Scientist: The target is PTS glucose transporter subunit IIA, from Lachnospiraceae.

Target sequence: MFFKKKEFEIVSPMKGRLISIKDVPDDTFREEMIGKGVAILPDGNEIYAPASGTITTVFPTAHAIGLTTKDGIDLLIHIGLDTVNLKGEGFAVKVQTGEEVQAGDLLLVADFEKIRQAGYRLESPLIICNPEVCKKIVYSDPAFVNPGDVVMKFLK

Starting minibinder: QRKRTFEEFIDNFEFKSEFFLQRFERFIDKGDDDDKLDELFKRFDKFMRKYDDVFRKDFKGDREAYEKYIKAYKKYFKLAKDYRKRK

In silico complex, binder last:
């Protein structure tokens, strides 16, 4: 086995439609101020780990989870847009800060129907928060995805 | 689509501001190079300007909202500058 640049995979945390971050109607995500990534329009309520790593943050309002991979990538899984304003309503967290997870482990359940009825957008960003440590990021084309389908790849 | 209240605006601003501060702290603790830290500050600067533009568009003339917003804005801007100095 010879040593080459390792290509790493990030998978969809949810069933839904993969979309470009440029199509997210929130300029802080769309203009990549938070970091580089994709978004998913959900077609299910379960949110799974998009990579193996350590849960670094479960926000008090439960609308977002931070996860750091073994290879030093900081991921943000953000559920809907402006959903910090729900103050935890509609979210059931299944993990805690400091917990190690494998790709595909259940992280939380979000009541997207309740979120939609409350007037919030459902586009859910999946962001590499430290894109500066990546030499290259490759995004999967827009498509319907299931949890575990590759949505991003990166080189360190 | 419902209209955002000032309380919702400020909660979003503070959430995203805290996110950036956590990023600055981790970056400084890891000791990465100055060029990568500069890129993070450029993103934060763009973020702060964006929220200022939204405030001026949507809450102009609301004196009570202005006082709360400018106090928060100055707090987060100062904290970010302090993180840069720790380097």
């Amino acid at each position: 086995m010879f040593f080459k640049k390792k290509e790493f995979e990030i998978v969809s945390p949810m069933k839904g439609r993969l979309i470009s971050i440029k199509d997210v109607p929130d300029d802080t995500f769309r203009e990549e101020m938070i970091g580089k990534g994709v978004a998913i329009l959900p077609d299910g309520n379960e949110i799974y780990a998009p990579a193996s790593g350590t849960i670094t943050t479960v926000f008090p309002t439960a609308h977002a989870i931070g996860l750091t991979t073994k290879d030093g990538i900081d991921l943000l899984i953000h559920i809907g847009l402006d959903t910090v304003n729900l103050k935890g309503e509609g979210f059931a967290v299944k993990v805690q800060t400091g917990e190690e997870v494998q790709a595909g482990d259940l992280l939380l359940v979000a009541d997207f129907e309740k979120i939609r009825q409350a007037g919030y957008r459902l586009e859910s960003p999946l962001i590499i928060c430290n894109p500066e440590v990546c030499k290259k990021i490759v995004y999967s084309d827009p498509a319907f995805v299931n949890p575990g389908d590759v949505v991003m790849k990166f080189l360190k | 689509q419902r209209k955002r209240t000032f309380e919702e605006f400020i909660d979003n601003f503070e959430f995203k501001s805290e996110f950036f501060l956590q990023r600055f702290e981790r970056f400084i603790d890891k000791g990465d190079d100055d060029d990568k830290l500069d890129e993070l500050f450029k993103r934060f600067d763009k973020f702060m300007r964006k929220y200022d533009d939204v405030f001026r568009k949507d809450f102009k003339g609301d004196r009570e909202a202005y006082e709360k917003y400018i106090k928060a804005y100055k707090k987060y801007f100062k904290l970010a500058k302090d993180y840069r100095k720790r380097k």

Colleague: All structures and binding outcomes here are computed predictions, not assay measurements.

Scientist: How does R26Q+R43L+F47G affect the binder's affinity?

Colleague: Predicted affinity falls sharply. In the starting binder, R26 on helix 1 forms a salt bridge with target D74. On helix 2, R43 pairs with target E132 and hydrogen-bonds to the target backbone at M33, I34 and C129, while F47 rests against target T28. The replacements remove both positive charges and the ring, and the variant cannot be placed reliably on the target.

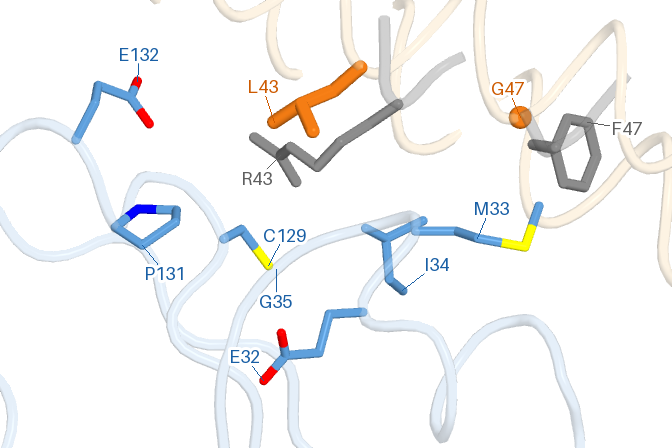
Binder replacements R43L+F47G near target M33, I34, C129 and E132, with old side chains gray, new ones orange and target residues blue. In every panel, a dashed line is a polar contact in that particular model; the text follows the consensus of the predictions, so the two can differ.

Scientist: Is F20Y+D32W+K50N positive, negative or null for affinity?

Colleague: Negative, the prediction says. On binder helix 1, Y20 keeps touching target I34 but trades packing against M33 for a hydrogen bond to its backbone. Loop residue W32 reaches target N130 and V133, while N50 on helix 2 loses the salt bridge to target D27. The new contacts apparently fail to repay the losses, so the starting design stays.

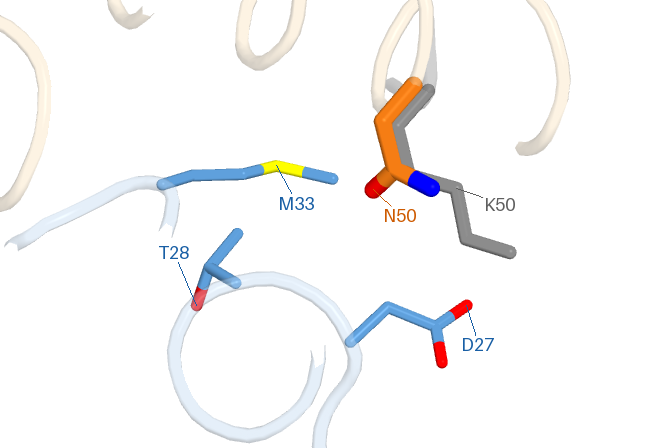
Binder replacement K50N with target D27, T28 and M33.

Scientist: True or false: with R4F+D11E+K36H, the binder no longer binds as well as the starting design.

Colleague: False; it is predicted to bind better. Loop residue F4 lies against target D82 instead of forming a salt bridge. The longer E11 on helix 1 still pairs with target K87, and H36 on helix 2 still touches target E132. Elsewhere, binder R26, K50 and Y51 gain contacts with target T68, E31 and T28 respectively, though R43 loses its bond to target M33. No single replacement can take the credit, and all three carry forward as the best design so far.

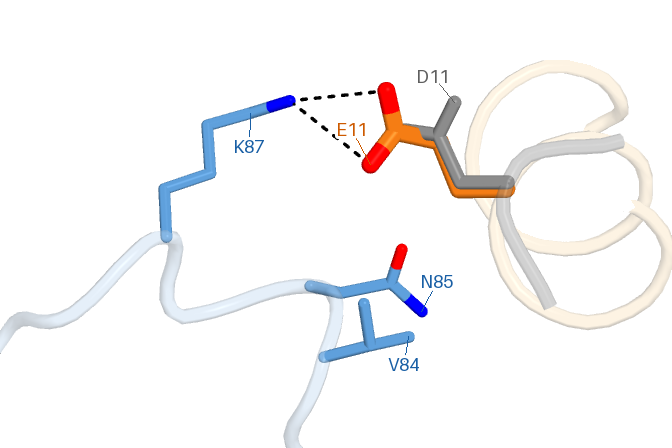
Binder replacement D11E with target V84, N85 and K87.

Scientist: What does F19Y+F27Y+R43L do to that design's affinity?

Colleague: Computed affinity decreases. Both tyrosines on binder helix 1 add hydrogen bonds, Y19 to the backbone of target I34 and Y27 to target E132. But leucine has neither arginine's charge nor its side-chain donors, so position 43 loses target E132 and the backbone bonds to I34 and C129. That loss plausibly outweighs the gains.

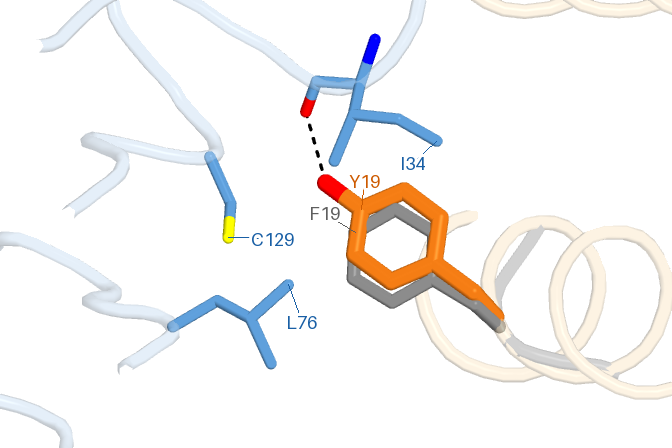
Binder replacement F19Y with target I34, L76 and C129.

Scientist: How would you rate E11Q+F15D+K16L?

Colleague: Strongly negative for predicted affinity. All three sit on binder helix 1. F15 nestles against target F59, H63, H78 and V84, whereas aspartate reaches only F59 and V84, bringing charge to nonpolar side chains. Q11 and L16 also give up the salt bridges to target K87 and D26, so both packing and charge pairing probably suffer.

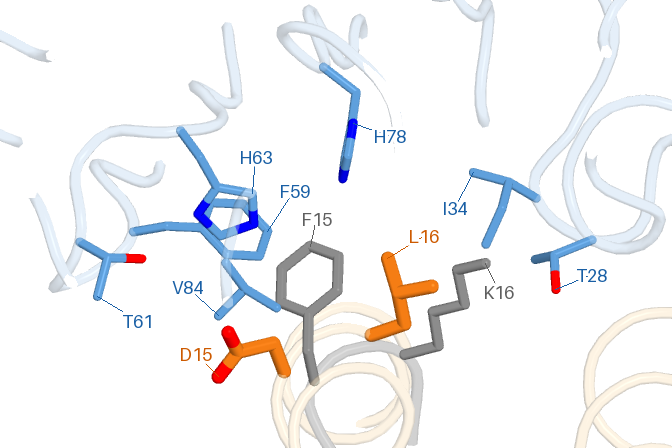
Binder replacements F15D+K16L with target T28, I34, F59, H63, H78 and V84.

Scientist: True or false: E7R+R23E+K46R binds less well than the best design so far.

Colleague: True, as modelled. On helix 1, E23 turns a salt bridge with target D74 into a likely repulsion between acids, while R7 loses only a glancing contact with target N85. On helix 2, R46 bonds to the backbone of target E31 instead of pairing with its charge, so even a conservative replacement can alter a contact.

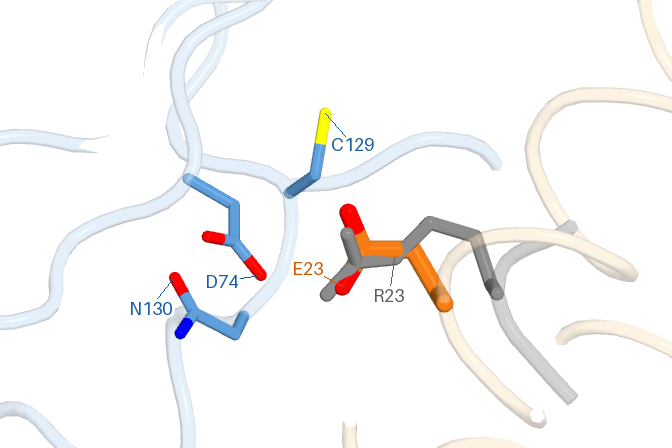
Binder replacement R23E with target D74, C129 and N130.

Scientist: Evaluate the effect of F15L+R23G+K46R.

Colleague: Predicted affinity drops a long way. Binder L15 remains hydrophobic but no longer reaches target H78. G23 has no side chain to meet target D74 and C129, and glycine may also loosen the helix. R46 again lacks the salt bridge to target E31. Binder F19 exchanges target C129 for F59 and H78, which suggests that the central packing shifts.

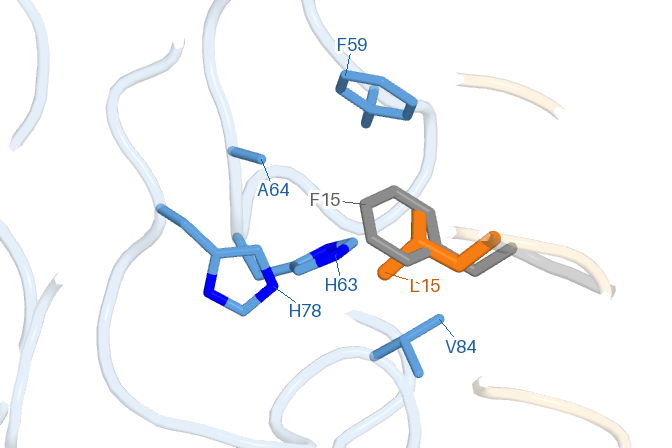
Binder replacement F15L with target F59, H63, H78 and V84.

Scientist: Positive, negative or null for R2F+F4K+F27M?

Colleague: Null, most likely, going by the prediction. In the binder's opening loop, K4 forms a salt bridge with target D82, while F2 grazes target D82 and R121 instead of G119. M27 on helix 1 only brushes target E132, as phenylalanine does. These positions seem tolerant, and the replacements are not kept.

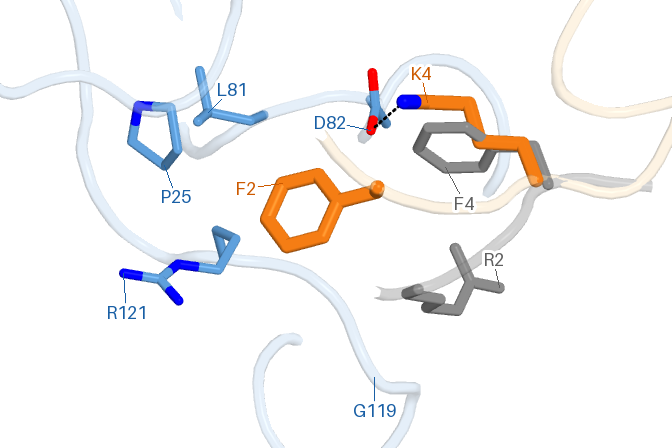
Binder replacements R2F+F4K with target D82, G119 and R121.

Scientist: True or false: R23F+K50Y weakens binding.

Colleague: False; it is expected to bind about as well. Binder F23 still lies against target D74 and C129, and Y50 covers target D27, T28 and M33. Both positions lose their salt bridges, so ring packing may compensate for charge pairing here. The best design so far is unchanged.

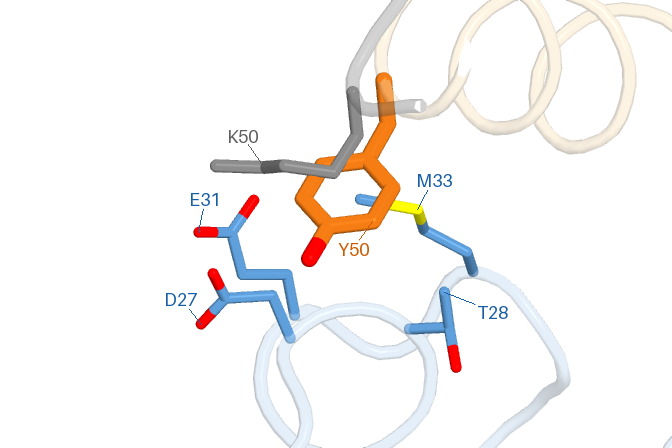
Binder replacement K50Y with target D27, T28, E31 and M33.

Scientist: What happens to affinity with N12V+R43Q?

Colleague: It is predicted to fall steeply. On binder helix 1, valine cannot make the hydrogen bonds that N12 forms with target D82 and N85. Q43 is shorter than arginine and neutral, so it cannot form the salt bridge to target E132. No dependable bound arrangement emerges, which leaves the new contacts unknown.

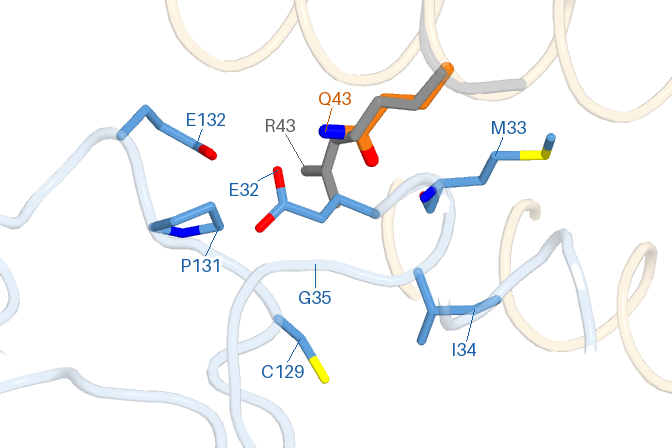
Binder replacement R43Q, overlaid on the earlier design's pose, with target M33, I34, C129 and E132.

Scientist: How does E11Y+K16F rate?

Colleague: Probably null for computed affinity, and it is not adopted. Binder Y11 swaps the salt bridge with target K87 for packing against V84, N85 and K87. F16 gives up polar bonds to target D26 and T28 but lies across T28, F29 and I34. Again, rings appear to repay the lost polar contacts without improving on them.

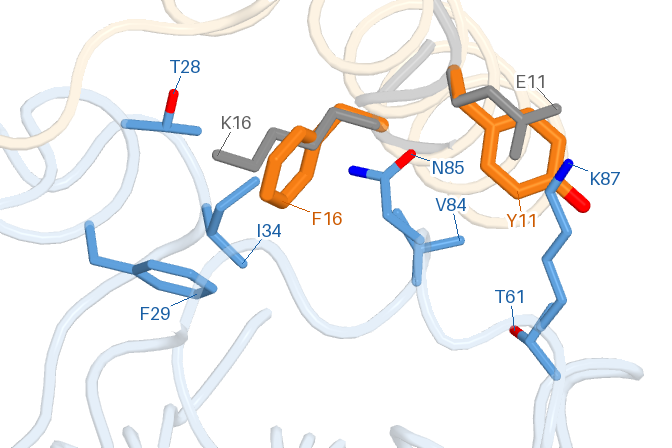
Binder replacements E11Y+K16F with target T28, F29, I34, V84, N85 and K87.

Scientist: True or false: F15S+R23W falls short of the best design so far.

Colleague: True; predicted binding is much weaker. Binder S15 hydrogen-bonds to target H63 but loses F59 and H78, and W23 keeps target C129 while losing D74. A small polar side chain seems a poor substitute for the ring at 15, although the tryptophan may share the blame.

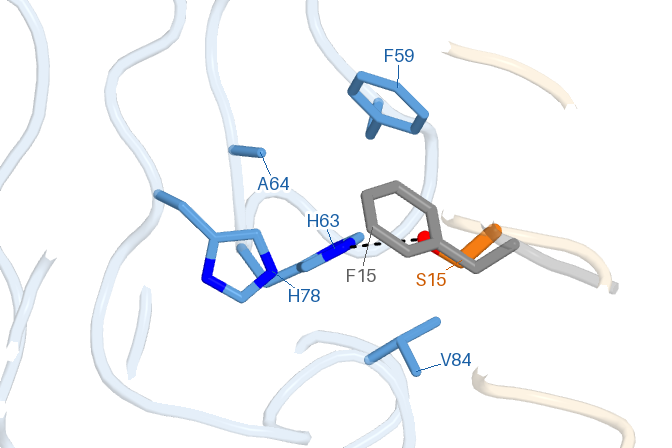
Binder replacement F15S with target F59, H63, H78 and V84.

Scientist: What is the effect of K16Y+R23V+K46F?

Colleague: Modelled affinity decreases. Binder Y16 meets target T28, F29 and I34, like the tolerated F16. The short V23 hardly reaches target D74 or C129, and F46 keeps only target M33. Salt bridges to target D26, D74 and E31 go with these replacements, and binder K50 loses its bridge to target D27. Together, that may be more than packing can offset.

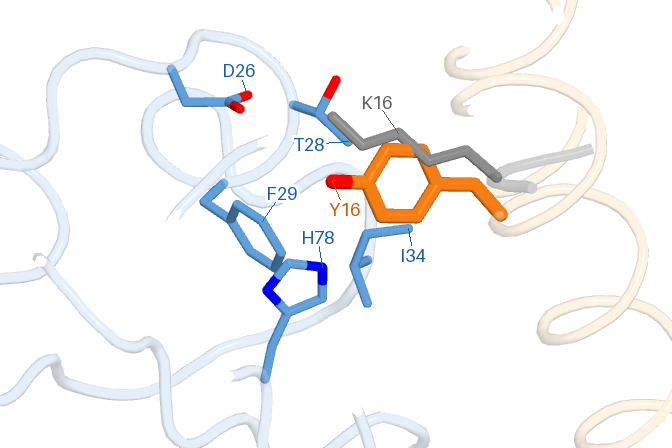
Binder replacement K16Y with target D26, T28, F29 and I34.

Scientist: Rate E8Q+F20Y for affinity.

Colleague: Strongly negative, according to the prediction. Q8 on helix 1 loses its charge but still touches target N85. Y20 again bonds to the backbone of target M33, while binder R43 loses its bond to target I34 and Y51 leaves target T28. Both variants containing Y20 fare poorly, hinting that its hydroxyl is unwelcome, but the contacts do not fully explain so large a drop.

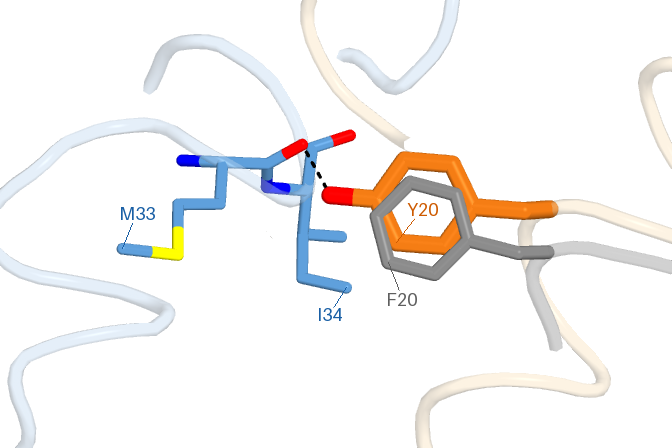
Binder replacement F20Y with target M33 and I34.

Scientist: True or false: with K30R+R63K, the binder holds the target less well.

Colleague: False; predicted binding improves, making this the best design so far. R30 on helix 1 just grazes target T68, where lysine has no lasting contact, and position 63 on helix 3 has none before or after. Binder R43 regains its bond to the backbone of target M33. That may help, but the replaced residues' own contacts explain little.

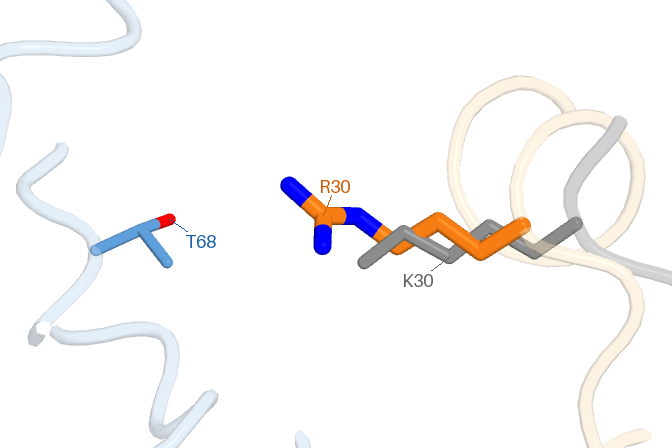
Binder replacement K30R with target T68.

Scientist: And how does H36L+K46Y change that design's affinity?

Colleague: Predicted affinity decreases. On helix 2, L36 keeps target E132 but loses V133. Y46 stays against target M33 and turns the salt bridge with E31 into a neutral hydrogen bond, possibly a poorer match for that acid. Binder F47 also loses touch with target T28.

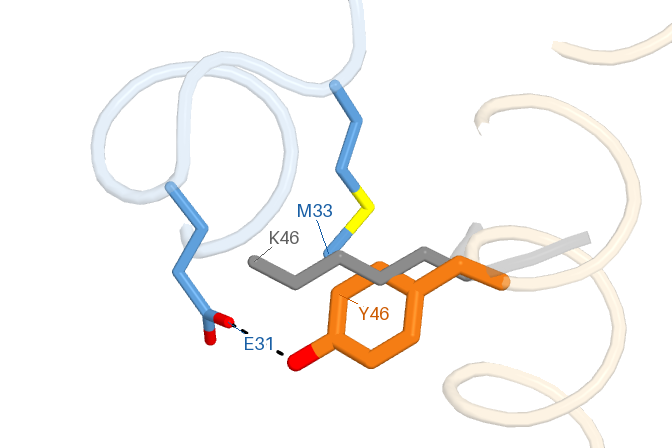
Binder replacement K46Y with target E31 and M33.

Scientist: Which design comes out best overall?

Colleague: The one carrying R4F+D11E+K30R+K36H+R63K. It is predicted to bind better than the starting design, with a confidently modelled interface.

Its sequence: QRKFTFEEFIENFEFKSEFFLQRFERFIDRGDDDDHLDELFKRFDKFMRKYDDVFRKDFKGDKEAYEKYIKAYKKYFKLAKDYRKRK

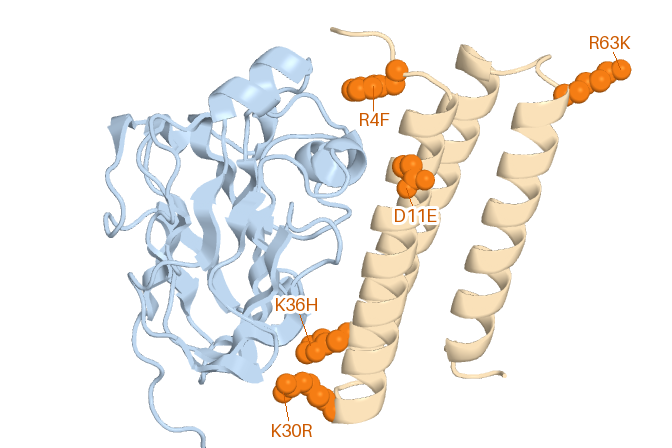
The whole final complex, with the target pale blue, the binder pale orange and side chains that differ from the start as orange spheres.

Scientist: So what does this target want from a binder?

Colleague: The predictions favor an aromatic center on helix 1, with F15 against target F59, H63, H78 and V84, and F19 and F20 around target I34. On helix 2 they favor R43, which links the target's backbone and E132, and K46, which pairs with target E31. Every variant altering one of these positions does worse, though the replacements come in groups, so individual roles are inferred.

Around that center, the predictions favor complementary charges: binder K16, R23 and K50 facing target D26, D74 and D27, and binder E11 facing target K87. Certain rings can stand in at these positions, without a gain. The things to avoid are a smaller or charged residue at binder position 15, a neutral one at 43, an acid or a small side chain at 23, and hydroxyls at 19 or 20, even when they add a hydrogen bond.